Researcher: The target is an NYN domain-containing protein from the Asgard group, and the sequence used here may be one domain of it.
Target sequence: MTDRVLNILRRQGKRVHCLFDGDLLEALSSSCIKLLMEQIEQIGSIRKNLVVFDHQLKPDEYELFISRGITPMIVPSDKDVYLALECLDVVYSQQTDVLCVGVNDESMLPILAKVREKSEILLISGTKNDAENYLPYVDYLITLKDLKENVN
Starting binder, a minibinder: MDERREAKKLIKMGLEYAVSGKAPDEFIRKFIKLAKGFISKLRNSQSEEVYEDFIEDIRELFREFFEED

Predicted starting complex, target first:
Amino acid sequence: MTDRVLNILRRQGKRVHCLFDGDLLEALSSSCIKLLMEQIEQIGSIRKNLVVFDHQLKPDEYELFISRGITPMIVPSDKDVYLALECLDVVYSQQTDVLCVGVNDESMLPILAKVREKSEILLISGTKNDAENYLPYVDYLITLKDLKENVN
Amino acid sequence: MDERREAKKLIKMGLEYAVSGKAPDEFIRKFIKLAKGFISKLRNSQSEEVYEDFIEDIRELFREFFEED
Repeated sequence: MTDRVLNILRRQGKRVHCLFDGDLLEALSSSCIKLLMEQIEQIGSIRKNLVVFDHQLKPDEYELFISRGITPMIVPSDKDVYLALECLDVVYSQQTDVLCVGVNDESMLPILAKVREKSEILLISGTKNDAENYLPYVDYLITLKDLKENVN
Repeated sequence: MDERREAKKLIKMGLEYAVSGKAPDEFIRKFIKLAKGFISKLRNSQSEEVYEDFIEDIRELFREFFEED
């Protein structure tokens, strides 16, 4: 009964799918990643939560992400291609309300310009300057610089 | 021929078309299915056969949408 009511209340929020370039998250502390997830959860309920790397992770690096509900995915090469494919898949095949994308460069510009036709976009970037060219396509922005300042 | 380089080229061509505004949704969904299937197989095995099978499948998809009749 109680679990049913809590699930109903959670469904009143937006469905969020998160996809991160691993280079963006790699240097973050556990507390910074926790705060990032908490801020995203203010927008909606996180359904899929992936971080993509093109190199192997140590066990404690896996634990860092897994403990925060983020699934590491290791690809052989071309993680930008994989991120693009996952963005298209989430939006065109899985029905999402908000796509949260963590970017480290401008490679995702054409993808976000396309997928915004069907989904709101939350962008995660290092700084506001890093997000500048993305701003016409995004509905929400979180910068890691601002996030780190709020941790201390 | 370097199957790894060719597969990368074909994926990039498919992505460029998918975001061009000219691709029908049917192409986008079929392309995603093929490309994600390929990446999933690569995580299990990086054999030459995985690359060759993908190249054949993606070229057939491109023929379906560019070579009508």
Everything said below about structure or binding is computed, and none of it has been measured in a laboratory. The starting design is the first running best. Round one changes two residues on the binder's second helix, I28->M + K36->L. What do the old ones touch?

Modeller: Binder I28 rests against Y92, on a helix of the target. Binder K36 lies along target D89 and forms salt bridges with the acids E86 and D89, though the target's K48, also positive, is close by. The pair is predicted to be tolerated, ranking about level with the running best, so the start stays. M28 keeps Y92 and adds target L88, while L36 still touches L85, E86 and D89 without the salt bridges. One possible reading is that greasy contact makes up for the lost charge pairing, but the two replacements came together and can't be separated.

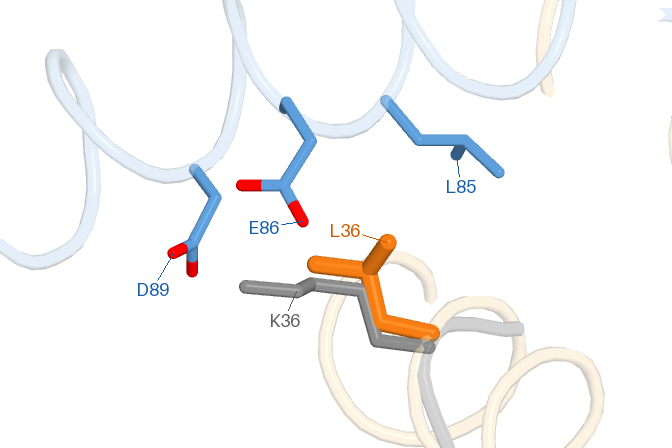
Close-up of K36->L, with the old side chain in gray, the new one in orange and target residues L85, E86 and D89 in blue. In every panel, a dashed line is a polar contact in that particular model; only those that persist from model to model count as bonds in the text.

Researcher: Next, from the same start, V19->L + I32->R. V19 is on the binder's first helix and I32 on its second. What does each do beforehand?

Modeller: V19 sits against target P110, I111 and K114, and I32 against target L88 and D89. With both replaced, the design is predicted to bind far worse, and neither is kept. That happens even though R32 gains a salt bridge to target D89 and a hydrogen bond to that residue's backbone. L19 gives up P110 and picks up L88, and the whole binder settles differently on the target. Perhaps a charged side chain is costly beside L88, but the blame can't be divided between the two.

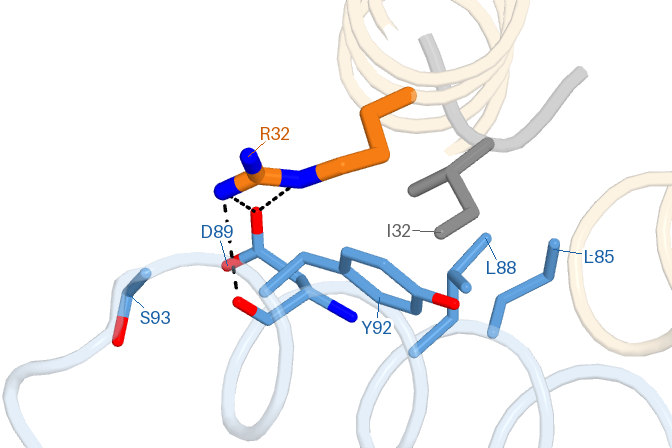
Close-up of I32->R, with target residues L85, L88, D89, Y92 and S93.

Researcher: Then I28 alone, I28->D. That trades a greasy side chain touching target Y92 for a negative one, with the positive K114 not far away on the target.

Modeller: This single replacement is predicted to be severely damaging, so the start remains the running best. D28 does find K114 and forms a salt bridge with it, but the contact with Y92 is gone. The likely reason is that a small charged group is a poor substitute for a nonpolar one against an aromatic ring, and the new salt bridge doesn't cover the loss.

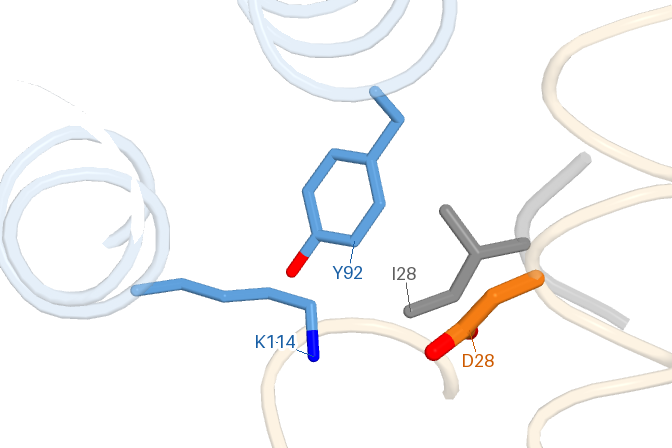
Close-up of I28->D, with target residues Y92 and K114.

Researcher: Now K8->R, near the start of the binder's first helix. One positive side chain replaces another. What is K8 doing?

Modeller: It lies against D78, in a loop of the target, and forms a salt bridge with it. The replacement is predicted to be tolerated, with no real change in rank, and K8 stays in the running best. R8 keeps the salt bridge but loses some of the close contact. Since both side chains carry the same charge, a similar result is plausible.

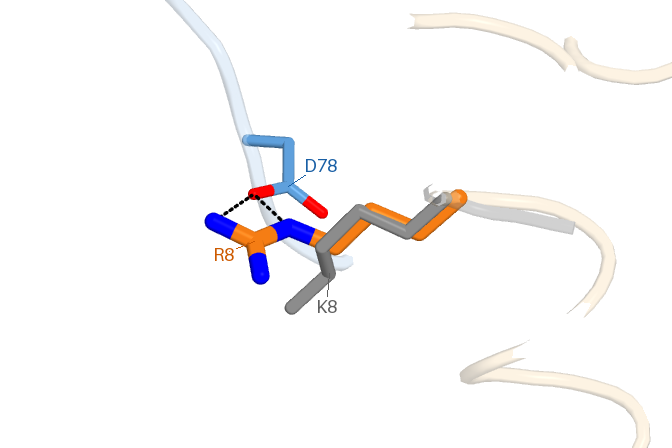
Close-up of K8->R, with target residue D78.

Researcher: Round five trims two nonpolar residues, V19->A + I28->V. As before, V19 touches target P110, I111 and K114, and I28 touches target Y92. Does the interface miss the bulk?

Modeller: It seems to. The trimmed design is expected to be a weaker binder, and the start is kept. A19 only grazes I111 and K114 and no longer reaches P110, whereas V28 still touches Y92. A new contact between binder L42 and target P76 doesn't rescue it. Lost nonpolar surface is the probable cause, and the contacts point more to position 19, but the round doesn't isolate it.

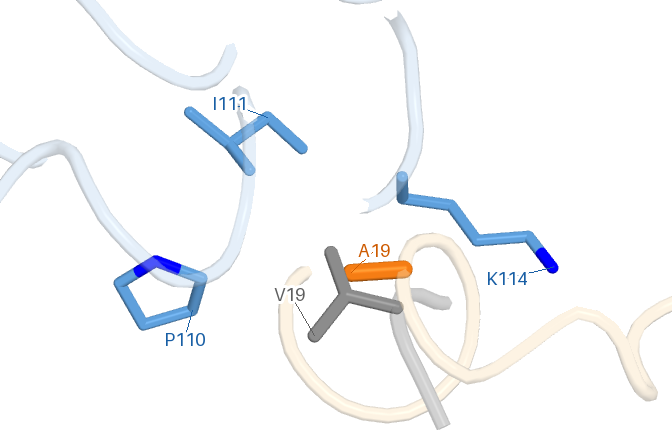
Close-up of V19->A, with target residues P110, I111 and K114.

Researcher: Another pair, both on the second helix: A35->G + L42->I. One removes a methyl group, and the other only reshapes a side chain. What are they touching?

Modeller: A35 touches target L85, and L42 has no lasting contact with the target. Together they are predicted to be advantageous, by a plain margin, and both are carried forward. G35 is left with only a slight brush against L85, while I42 now meets target P76. Elsewhere, binder I11 gains target V81 and L15 lets go of L85. The new nonpolar contact at P76 may help, but the round can't say which replacement matters, or whether both do.

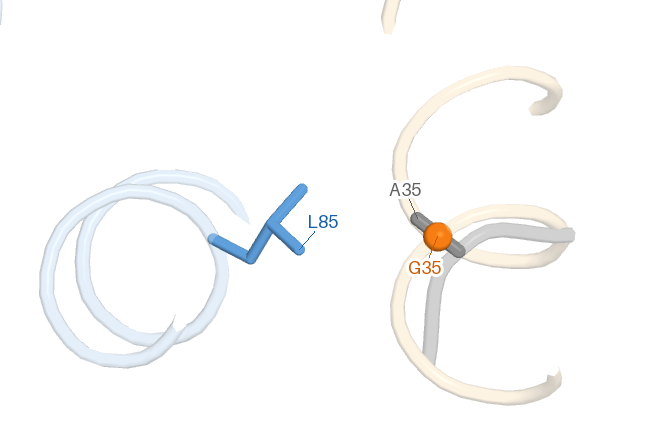
Close-up of A35->G, with target residue L85.

Researcher: So the running best now has G35 and I42. On it, F31->Y adds a hydroxyl to a ring that touches target L85. Does a polar group hurt there?

Modeller: No, the tyrosine version is predicted to bind better, again plainly, and it becomes the running best. Y31 still touches L85, and its hydroxyl shows no target partner. Other contacts appear: binder K12 forms a salt bridge with target D78, and V19 reaches target L88. Those may contribute, but the contacts at position 31 itself don't explain the gain.

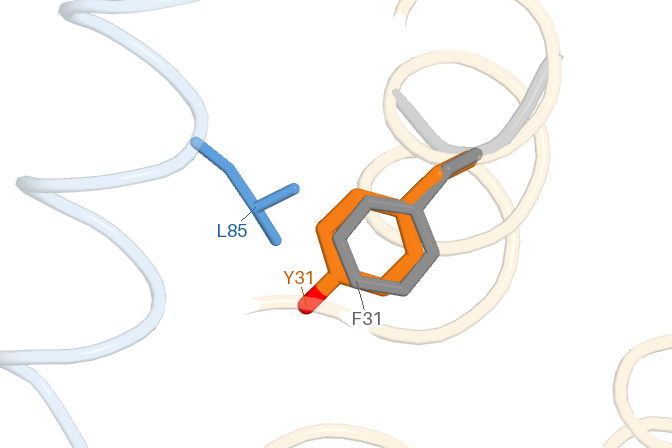
Close-up of F31->Y, with target residue L85.

Researcher: Try K8->R again on this new background. Has K8's role changed?

Modeller: Slightly. K8 still lies against target D78, but without a salt bridge this time. The arginine version is predicted to land level with the running best, so K8 stays. R8 keeps the contact and adds a salt bridge to D78. The extra pairing may count for little because K12 already pairs with the same acid.

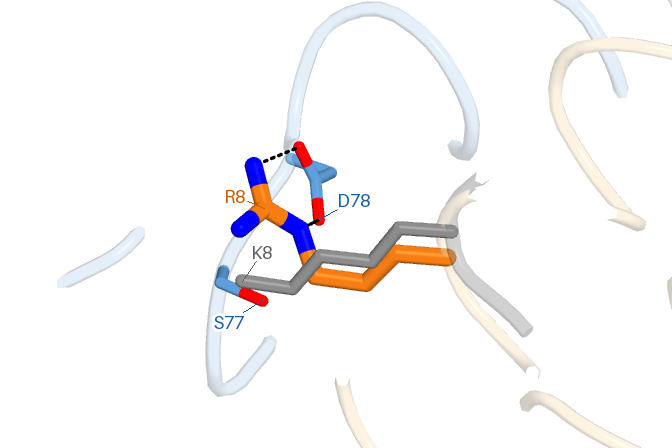
Close-up of K8->R on the background with Y31, showing target residues S77 and D78.

Researcher: Next is R43->P, toward the end of the second helix. What would be given up?

Modeller: R43 lies against target M73, and its side chain makes a hydrogen bond to the backbone of target I74, both on a strand. The proline is predicted to be damaging, and R43 is retained. P43 makes no lasting contact with the target at all. Losing that hydrogen bond along with the contact is a likely reason, since proline's side chain can't form one.

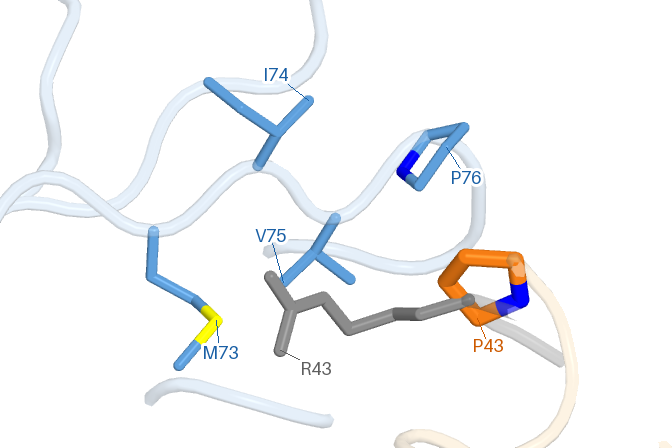
Close-up of R43->P, with target residues M73, I74, V75 and P76.

Researcher: A larger side chain now, I39->F, in the middle of the second helix. I39 touches target Y82 and L85. Is there room for a ring?

Modeller: Apparently so. I39->F is predicted to be advantageous, a clear step up, and F39 joins the running best. It holds on to Y82 and L85 and also reaches V75, D78 and V81 of the target. The broader nonpolar surface of phenylalanine probably accounts for the improvement.

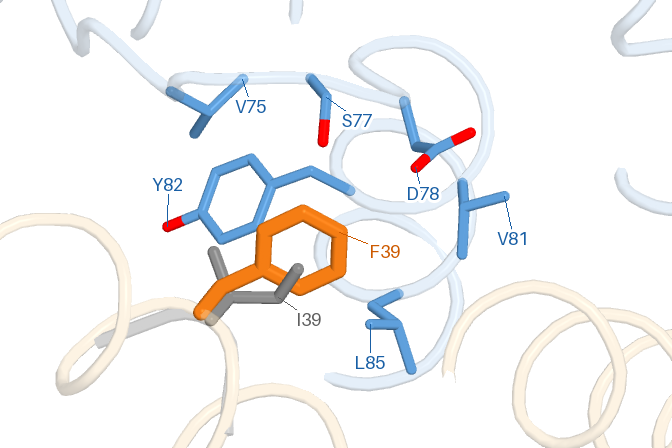
Close-up of I39->F, with target residues V75, S77, D78, V81, Y82 and L85.

Researcher: With F39 in place, does K8->R behave any differently? K8 still touches target D78 without a salt bridge.

Modeller: The prediction shows no meaningful difference, and the lysine stays. R8 again touches D78 and again gains the salt bridge. As before, K12's pairing with D78 may leave little for a second positive charge to add.

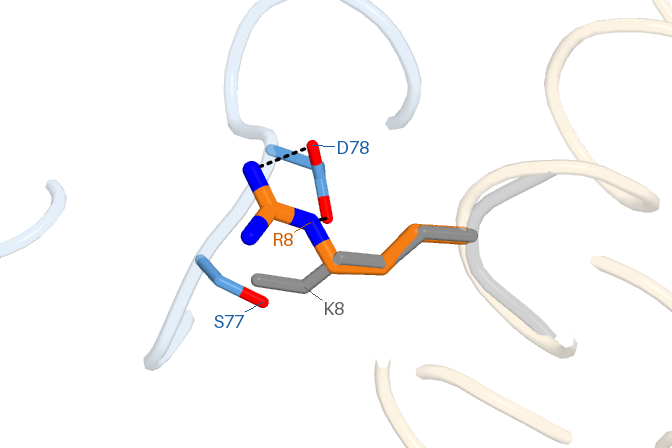
Close-up of K8->R on the background with F39, showing target residues S77 and D78.

Researcher: Position 35 comes up again, as G35->L. The glycine only grazes target L85, so a leucine could fill the space. Does it?

Modeller: It does touch L85, yet the design is expected to be a much weaker binder, and G35 is kept. There are gains elsewhere, with binder D25 forming a salt bridge to target K118 and I32 reaching L85. Against that, V19 loses target L88, R29 loses target Y92 and Y31 loses L85. The spot is probably too tight for a bulky side chain, which would push its neighbors out of place.

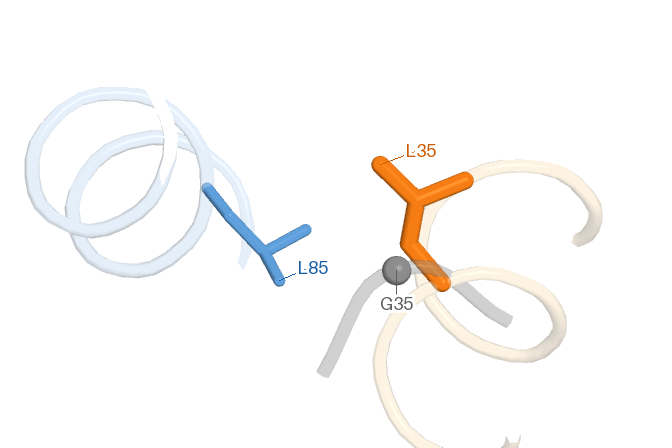
Close-up of G35->L, with target residue L85.

Researcher: E48->L is on the binder's third helix. Does E48 meet the target?

Modeller: It has no lasting contact there. The replacement is predicted to be tolerated, with the rank essentially unchanged, and E48 remains. L48 doesn't touch the target either, which fits the flat result.

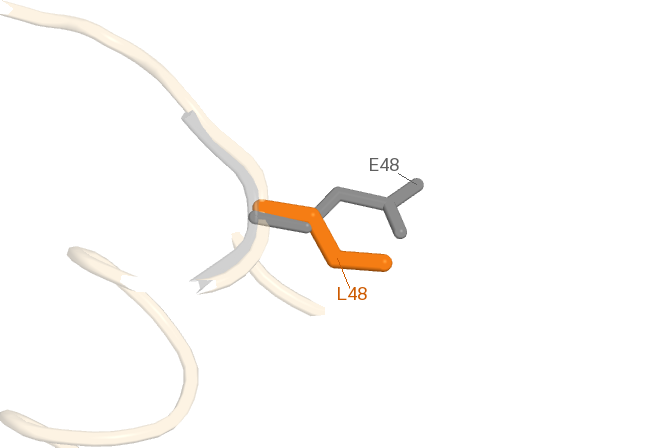
Close-up of E48->L, with no target residue close enough to be drawn.

Researcher: D25->L is back at the interface, at the beginning of the second helix. D25 touches target Y92. Does a nonpolar side chain do better against that ring?

Modeller: Not noticeably. The two versions are predicted to be about equal, and D25 stays. L25 still touches Y92, but V19 loses target L88 and R29 loses Y92. The kept contact may offset those losses, though the contacts don't settle it.

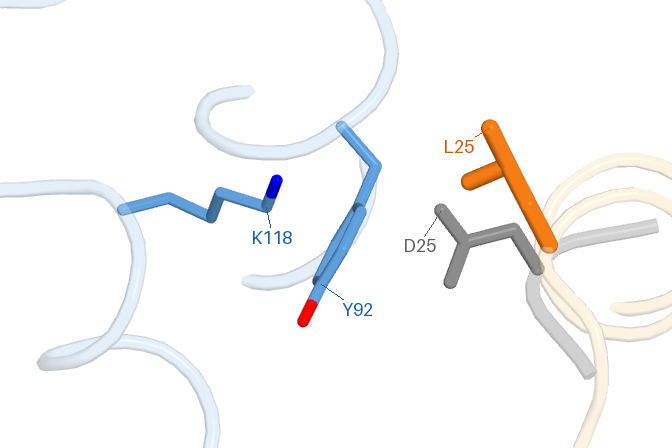
Close-up of D25->L, with target residues Y92 and K118.

Researcher: Now K8->R + D57->K. K8 is touching target D78 as before. What about D57, on the third helix?

Modeller: D57 has no lasting contact with the target. The pair is predicted to be tolerated, neither helping nor hurting, so neither replacement is carried forward. R8 touches D78 and forms a salt bridge with it, and K57 reaches nothing on the target. Reversing a charge that far from the interface would be expected to matter little for direct contacts.

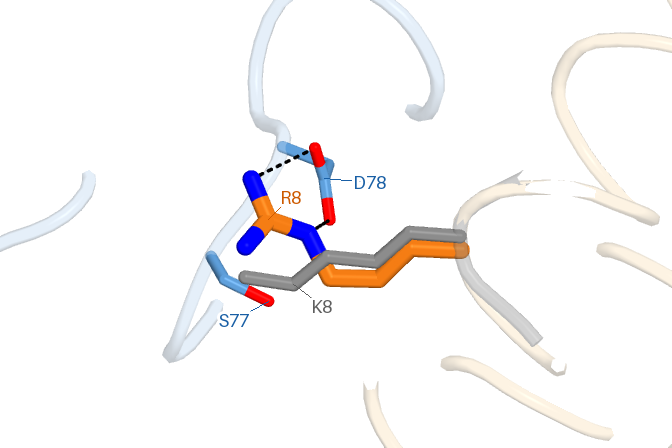
Close-up of K8->R from the pair with D57->K, showing target residues S77 and D78.

Researcher: R43->F puts an aromatic ring where the arginine touches target M73 and V75 and hydrogen-bonds to the backbone of I74. Could the ring make up for that bond?

Modeller: The phenylalanine version is predicted to bind worse, and R43 stays. F43 keeps M73 and V75 and even adds target Y82, but it can't make the hydrogen bond. That loss is the likeliest reason, and it fits the proline result too. V19 also loses target L88 and R29 loses Y92, but D25->L shows the same two losses without a drop, so they are a weaker explanation.

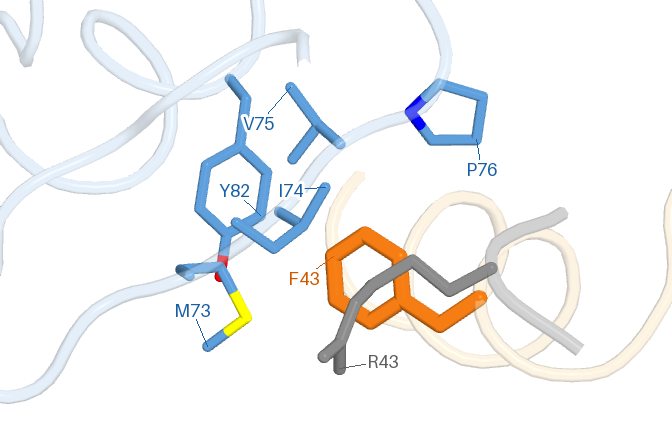
Close-up of R43->F, with target residues M73, I74, V75, P76 and Y82.

Researcher: And R4->K + G37->D, one on each of the first two helices?

Modeller: Neither R4 nor G37 has a lasting contact with the target. The pair is predicted to make no real difference, and the running best is unchanged. K4 and D37 don't meet the target either, consistent with that result.

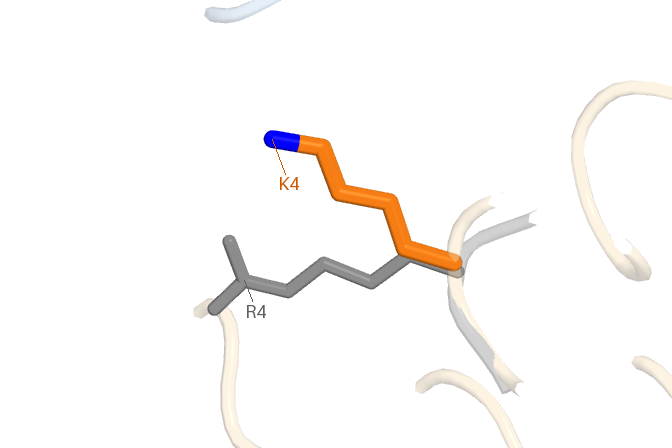
Close-up of R4->K, with no target residue close enough to be drawn.

Researcher: Which design is the overall best, then?

Modeller: The one carrying F31->Y, A35->G, I39->F and L42->I. It is predicted to bind far better than the start, with a confidently modelled interface.
Final design: MDERREAKKLIKMGLEYAVSGKAPDEFIRKYIKLGKGFFSKIRNSQSEEVYEDFIEDIRELFREFFEED

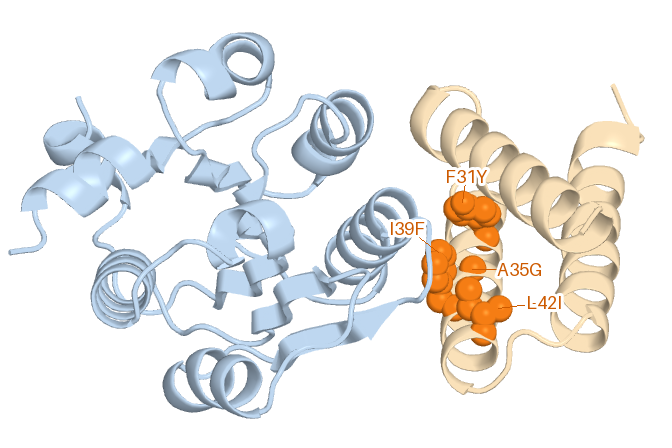
The whole final complex, with the target in pale blue, the binder in pale orange and the side chains that differ from the start as orange spheres.

Researcher: What does this target want from a binder?

Modeller: The predictions favor two helices laid against a largely nonpolar surface with charged residues around it. On the second helix, position 39 wants a large aromatic side chain, which reaches target V75, V81, Y82 and L85. Position 31 does well with tyrosine against L85. Position 28 should stay nonpolar beside Y92, because aspartate is strongly disfavored there even with a salt bridge to K114.

Position 43 wants arginine, whose side chain holds the backbone of I74. Neither proline nor phenylalanine replaces it. Position 35 should stay small, since leucine is predicted to be very costly. Glycine came in together with isoleucine at 42, which meets P76, so their separate shares are unknown.

On the first helix, valine at 19 fits against L88, P110, I111 and K114. Both rounds that changed it did worse, but each changed a second residue too. The same doubt covers arginine at 32, where the final design keeps isoleucine against L88, D89 and Y92. A positive residue at 8 suits D78, and lysine and arginine are interchangeable there.

Some contacts are more forgiving. Position 25 accepts aspartate or leucine, and leucine at 36 was tolerated alongside methionine at 28. The general caution is that a new salt bridge or an extra contact doesn't guarantee a better prediction. What to avoid is burying charge against Y92, crowding position 35 or giving up the hydrogen bond from R43.